The target was a helix-turn-helix type 11 domain-containing protein from Bacteroidales: MKRIDLKKVLRMDFMIQHRCTGTPVEFAKKLELSRSVLFEYLAYLRYDLGIDILYDKYQCTYHYDGTNLYTALGLTPESNN

The starting binder was an antibody Fv: VH: QVQLVQSGAEVKKPGSSVKVSCKASGGNFDDYSISWVRQAPGQGLEYLGWIYPVRGSTKYNEKFKGRVTITADKSTSTAYMELSSLRSEDTAVYYCARKDIPEYSTHAVLYWGQGTMVTVSS VL: DVVMTQSPLSLPVTLGQPASISCRSSQSLADYSGISYLYWFQQRPGQSPRRLIYKASNRESGVPDRFSGSGSGTDFTLKISRVEAEDVGVYYCMQDYYEPRTFGQGTKLEIK

The site included target Y47 through Y55, facing the heavy chain (HC), and target H18, R19 and Y64 through T71, facing the light chain (LC). Target D48, D52 and D65 formed salt bridges with HC R55, HC K99 and LC K55, respectively. Numbering is sequential along each chain, and residues without an HC or LC label are the target's. All structures and outcomes were computed, so real binding may differ.

The first candidate carried HC D to N at position 30 and LC Y to F at position 97. If adopted, it was predicted to match the incumbent, the starting design, as a binder. HC N30 lost a faint contact with Y47. LC F97 gave up the hydrogen bond to N68 but kept its packing and backbone bond with T71, suggesting that the hydroxyl was dispensable.

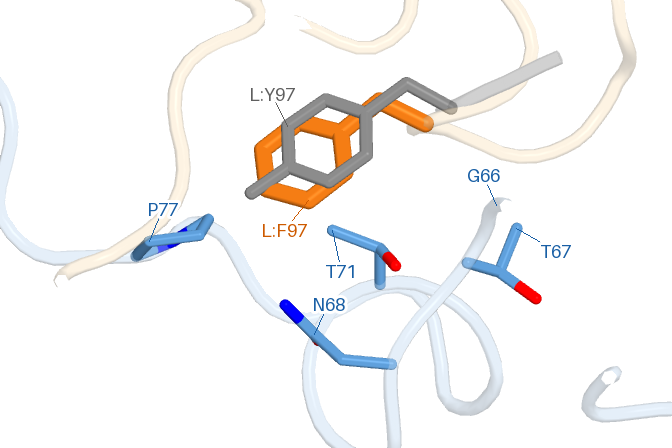
LC Y to F at position 97, with the old side chain gray, the new one orange, and target residues including N68 and T71 blue. The close-ups each come from a single predicted structure, whose polar contacts are dashed; the description keeps to bonds found in a majority of the models.

LC Y to A at position 32 and LC D to S at position 96 were evaluated together, and the predicted effect on binding was strongly favorable. LC A32 traded ring packing against H18 for a backbone hydrogen bond to Q17. LC S96 removed a negative charge near D52 and bonded backbone to backbone with T67, while HC K99 and LC Y39 gained hydrogen bonds to D65. Relief of repulsion plausibly helped, though neither edit was isolated. This became the incumbent.

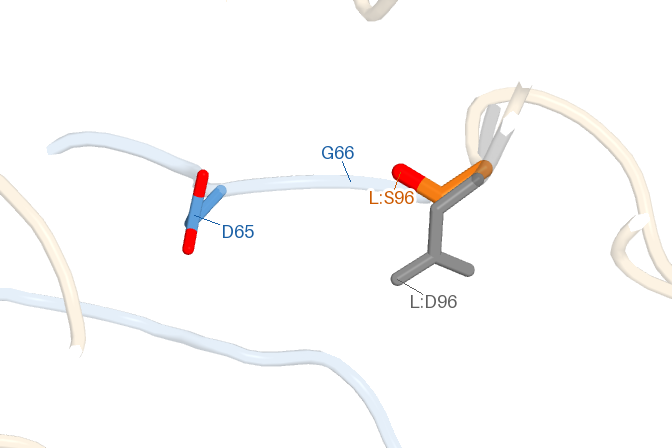
LC D to S at position 96, near target D65 and G66.

As I read the prediction, LC S to M at position 33 was a loss for binding. Serine had hydrogen-bonded to the Q17 backbone, whereas methionine, lacking a hydroxyl, lay against H18 and R19. HC K99 also lost its bond to the D65 backbone. The added packing apparently did not repay these losses, and the edit was dropped.

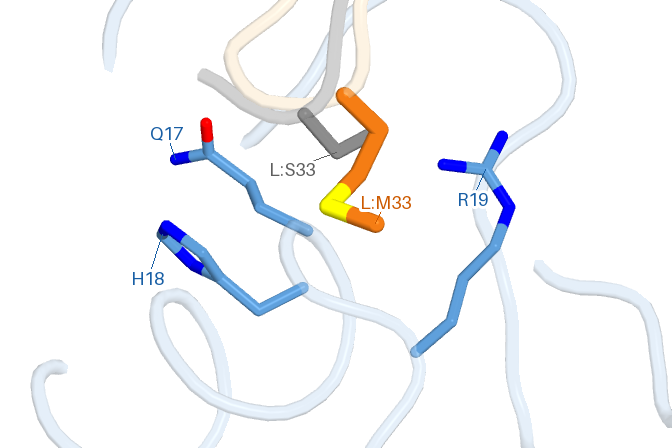
LC S to M at position 33, beside target Q17, H18 and R19.

Placed in the incumbent, HC W to T at position 50, LC Y to I at position 37 and LC E to Q at position 99 seemed inconsequential for modelled binding. The smaller HC T50 and LC I37 let go of G50 and D65, respectively, while LC Q99 reached A72 and bonded to its backbone. Gains may have offset losses, and the incumbent stayed.

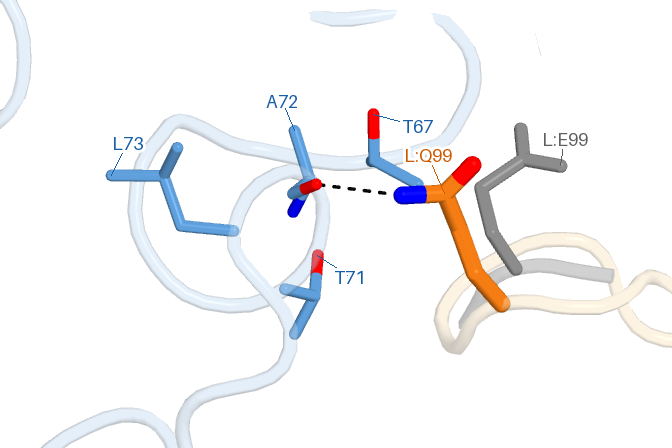
LC E to Q at position 99, near target T67, T71 and A72.

HC T to G at position 106 was predicted to be binding-neutral. Both residues only skimmed L54, D56 and H63, so the side chain probably contributed little there. The edit was not kept.

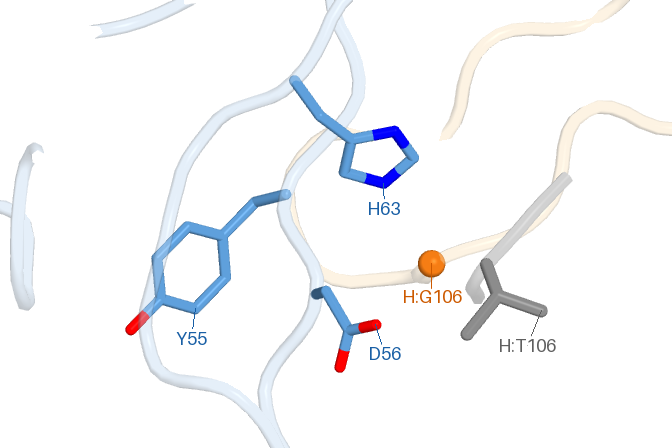
HC T to G at position 106, with target Y55, D56 and H63.

The next candidate combined HC W to L at position 50, HC S to D at position 57 and LC I to V at position 35. The incumbent was predicted to remain the far better binder. The original residues had contacted G50, the Y47 backbone and R19, respectively, but the candidate could not be placed reliably. Repulsion between HC D57 and target D48 was one possible cause.

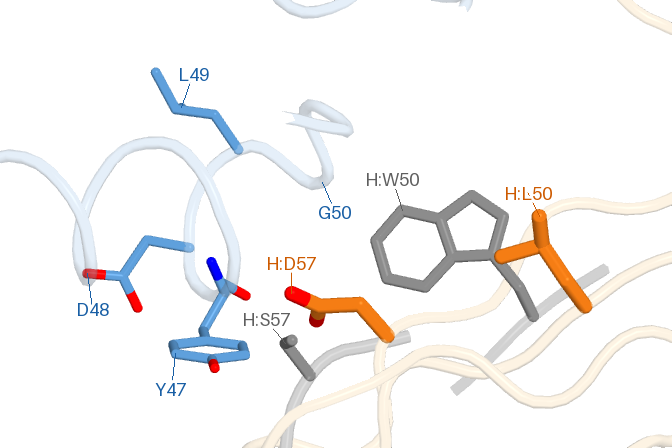
HC S to D at position 57 and HC W to L at position 50, near target Y47 through G50.

HC S to H at position 105, LC D to S at position 31 and LC Y to N at position 37 were assessed together, and the computed call was strongly unfavorable. The first two positions had made only glancing contacts. LC N37 bonded to the G66 backbone but no longer rested against D65, and hydrogen bonds elsewhere to the Q17, Y64 and D65 backbones disappeared. That wider loosening may have explained the result. The incumbent stood.

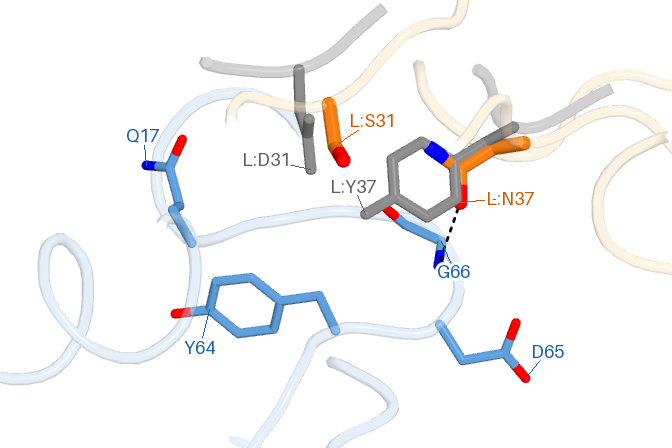
LC Y to N at position 37 and LC D to S at position 31, with target Q17, D65 and G66.

To my eye, HC Y to W at position 104, LC A to L at position 32 and LC Y to H at position 37 were a non-event for predicted binding. HC W104 lost contact with K57. LC L32 kept its backbone bond and nestled against F14, Q17 and H18, while LC H37 retained D65 and G66 and added Y64. More contact brought no net advantage, so nothing was carried forward.

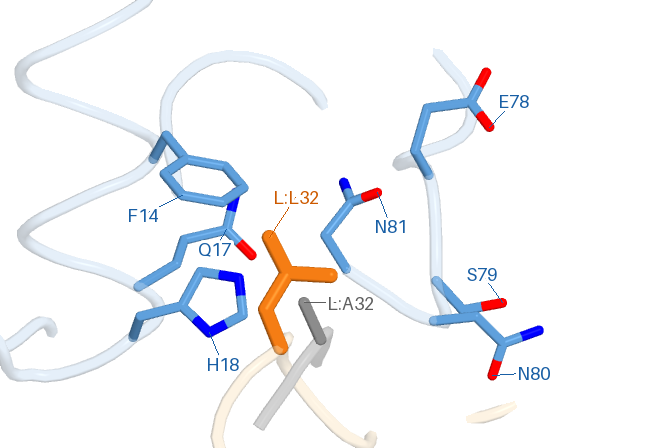
LC A to L at position 32, beside target F14, Q17 and H18.

It seemed that HC V to R at position 54, placed in the incumbent, favored modelled binding. Both residues leaned on Y47, while new contacts appeared between HC S57 and D48 and between LC Y37 and Y64. Arginine can suit an aromatic neighbor on an acidic surface, although its own contacts did not establish the cause. This became the incumbent.

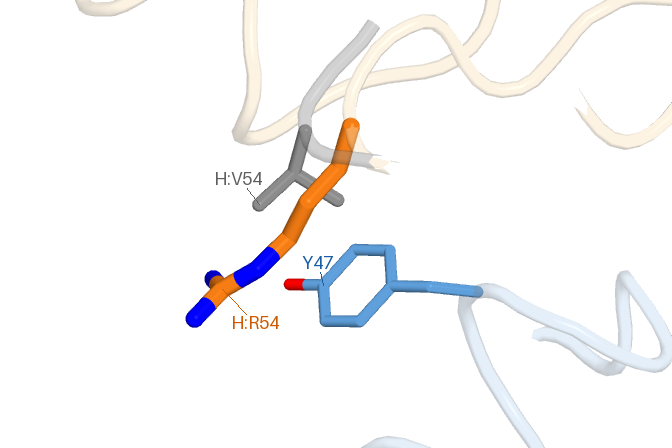
HC V to R at position 54, beside target Y47.

HC Y to H at position 52, LC S to R at position 33 and LC Y to F at position 37 were together a predicted loss for binding. HC H52 kept Y47 but lost G50 and the hydrogen bond to D52. LC R33 bonded to the backbone of H18 instead of Q17, and LC F37 lost Y64. Any of these could have mattered, and all were discarded.

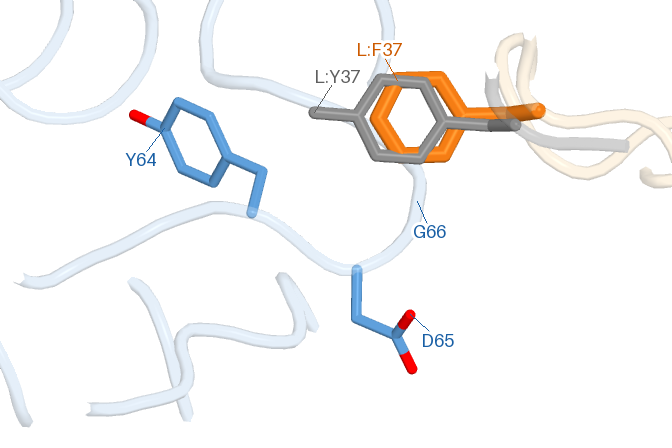
LC Y to F at position 37, with target Y64, D65 and G66.

Another candidate carried HC S to Y at position 57, HC T to W at position 106 and LC S to Y at position 33. Had it gone ahead, binding was expected to fall far below the incumbent's. The small original residues had contacted Y47 and D48, D56, and Q17, respectively. Bulky rings may have crowded these spots, but no dependable binding arrangement emerged to check this against.

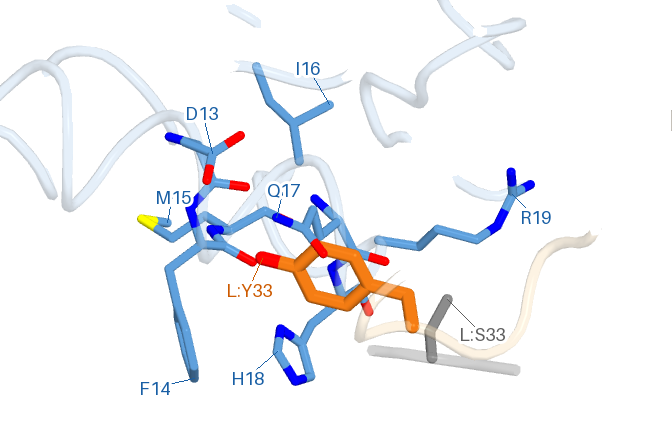
LC S to Y at position 33, laid onto the incumbent's pose near target Q17, H18 and R19.

HC H to V at position 107 was evaluated for its effect on binding, and the computed call was neutral. Either side chain merely grazed L54, consistent with a peripheral position. The incumbent was retained.

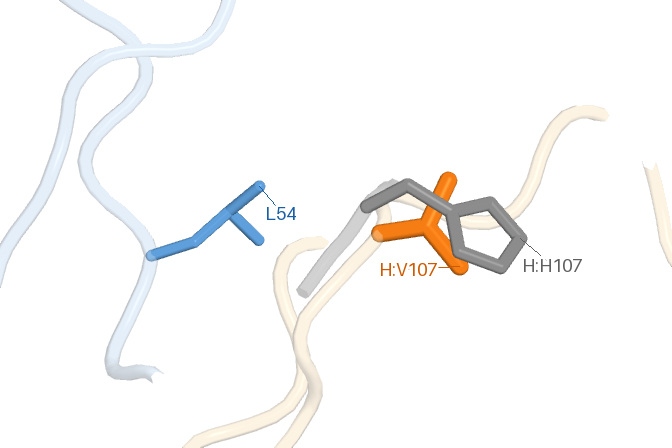
HC H to V at position 107, near target L54.

The way I saw it, HC S to T at position 57, HC P to T at position 102 and LC E to I at position 99 were a predicted gain for binding. HC T57 preserved the hydrogen bond to the Y47 backbone but left D48, and HC position 102 had no stable contact either way. LC I99 kept T67 and extended its nonpolar surface to A72. HC Y52 and HC K59 gained bonds to the G50 and L49 backbones, respectively. No single edit could be credited, and all three entered the incumbent.

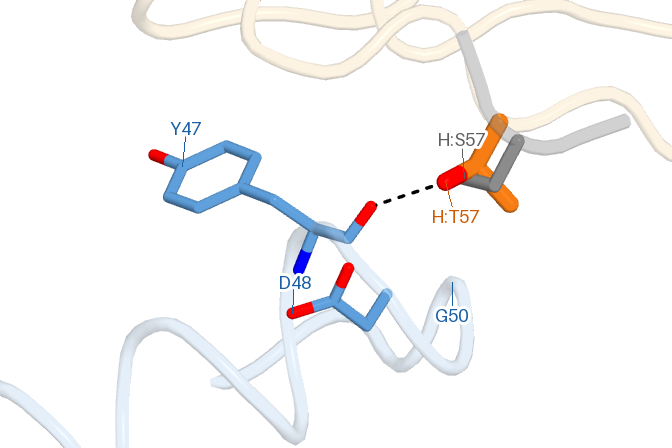
HC S to T at position 57, near target Y47, D48 and G50.

In that incumbent, HC D to V at position 31, HC K to T at position 59 and LC S to Y at position 33 appeared strongly unfavorable to modelled binding. HC position 31 still only brushed Y47. The shorter HC T59 lost L49 and G50, and LC Y33 lay against H18 and R19 without the Q17 bond. The salt bridge from LC R101 to D52 also vanished. Lost polar contacts were a likely cause, and the candidate was set aside.

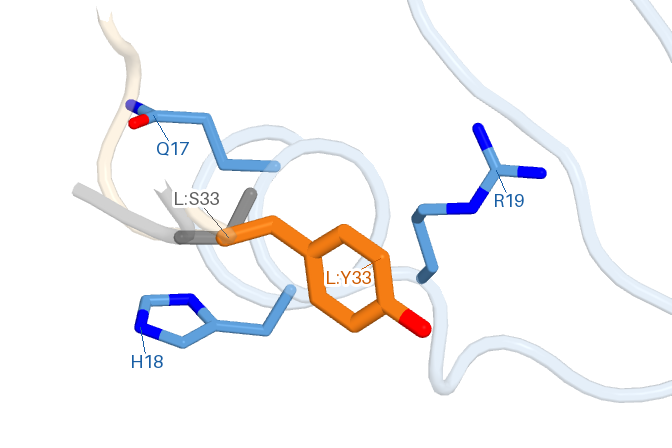
LC S to Y at position 33, beside target Q17, H18 and R19.

HC T to Y at position 57, HC H to V at position 107 and LC Y to Q at position 97 were a large predicted loss for binding. HC Y57 spread over D48, L49 and G50 without the Y47 bond, perhaps displacing HC K59, which lost its contacts. LC Q97 kept T71 but lost N68 and P77. HC V107, still marginal at L54 and earlier neutral alone, was the least likely cause. The incumbent held.

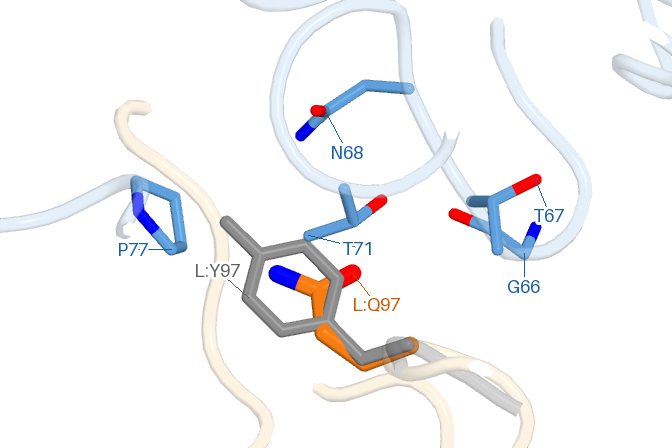
LC Y to Q at position 97, near target N68, T71 and P77.

The best design carried HC R54, HC T57, HC T102, LC A32, LC S96 and LC I99, and was predicted to bind far better than the start, with a confidently modelled interface: VH: QVQLVQSGAEVKKPGSSVKVSCKASGGNFDDYSISWVRQAPGQGLEYLGWIYPRRGTTKYNEKFKGRVTITADKSTSTAYMELSSLRSEDTAVYYCARKDITEYSTHAVLYWGQGTMVTVSS VL: DVVMTQSPLSLPVTLGQPASISCRSSQSLADASGISYLYWFQQRPGQSPRRLIYKASNRESGVPDRFSGSGSGTDFTLKISRVEAEDVGVYYCMQSYYIPRTFGQGTKLEIK

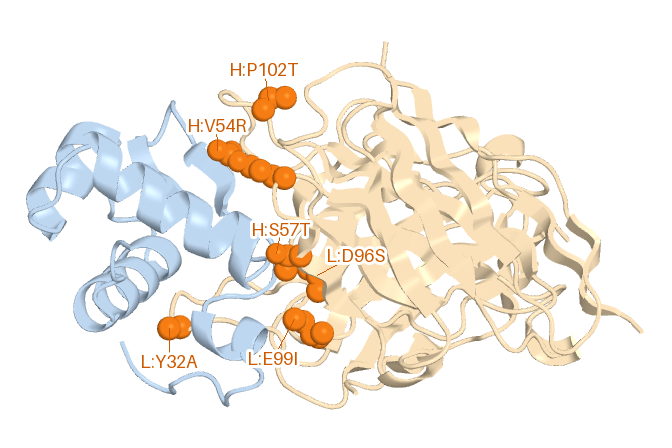
The final complex, with the target pale blue, the binder pale orange and side chains changed from the start as orange spheres.

Overall, the predictions favored positive charge facing the target's aspartates: HC R55 at D48, HC K99 at D52 and D65, and LC R101 at D52, with neutral serine at LC 96. Around Y47 through G50, they favored tyrosine at HC 52, arginine at HC 54 and lysine at HC 59. Small hydroxyl side chains suited the target's backbone, with serine or threonine at HC 57 and serine at LC 33. An aromatic ring at LC 97 and isoleucine at LC 99 suited the surface around T71 and A72, while LC Y37 covered Y64 through G66 but was sometimes replaceable.

The predictions argued against larger residues at LC 33, aspartate or tyrosine at HC 57, and trading hydrogen bonds to the target's backbone for bulk. Of these preferences, only those at HC 54 and LC 33 had support from single edits, and the rest were inferred from combined edits and modelled contacts.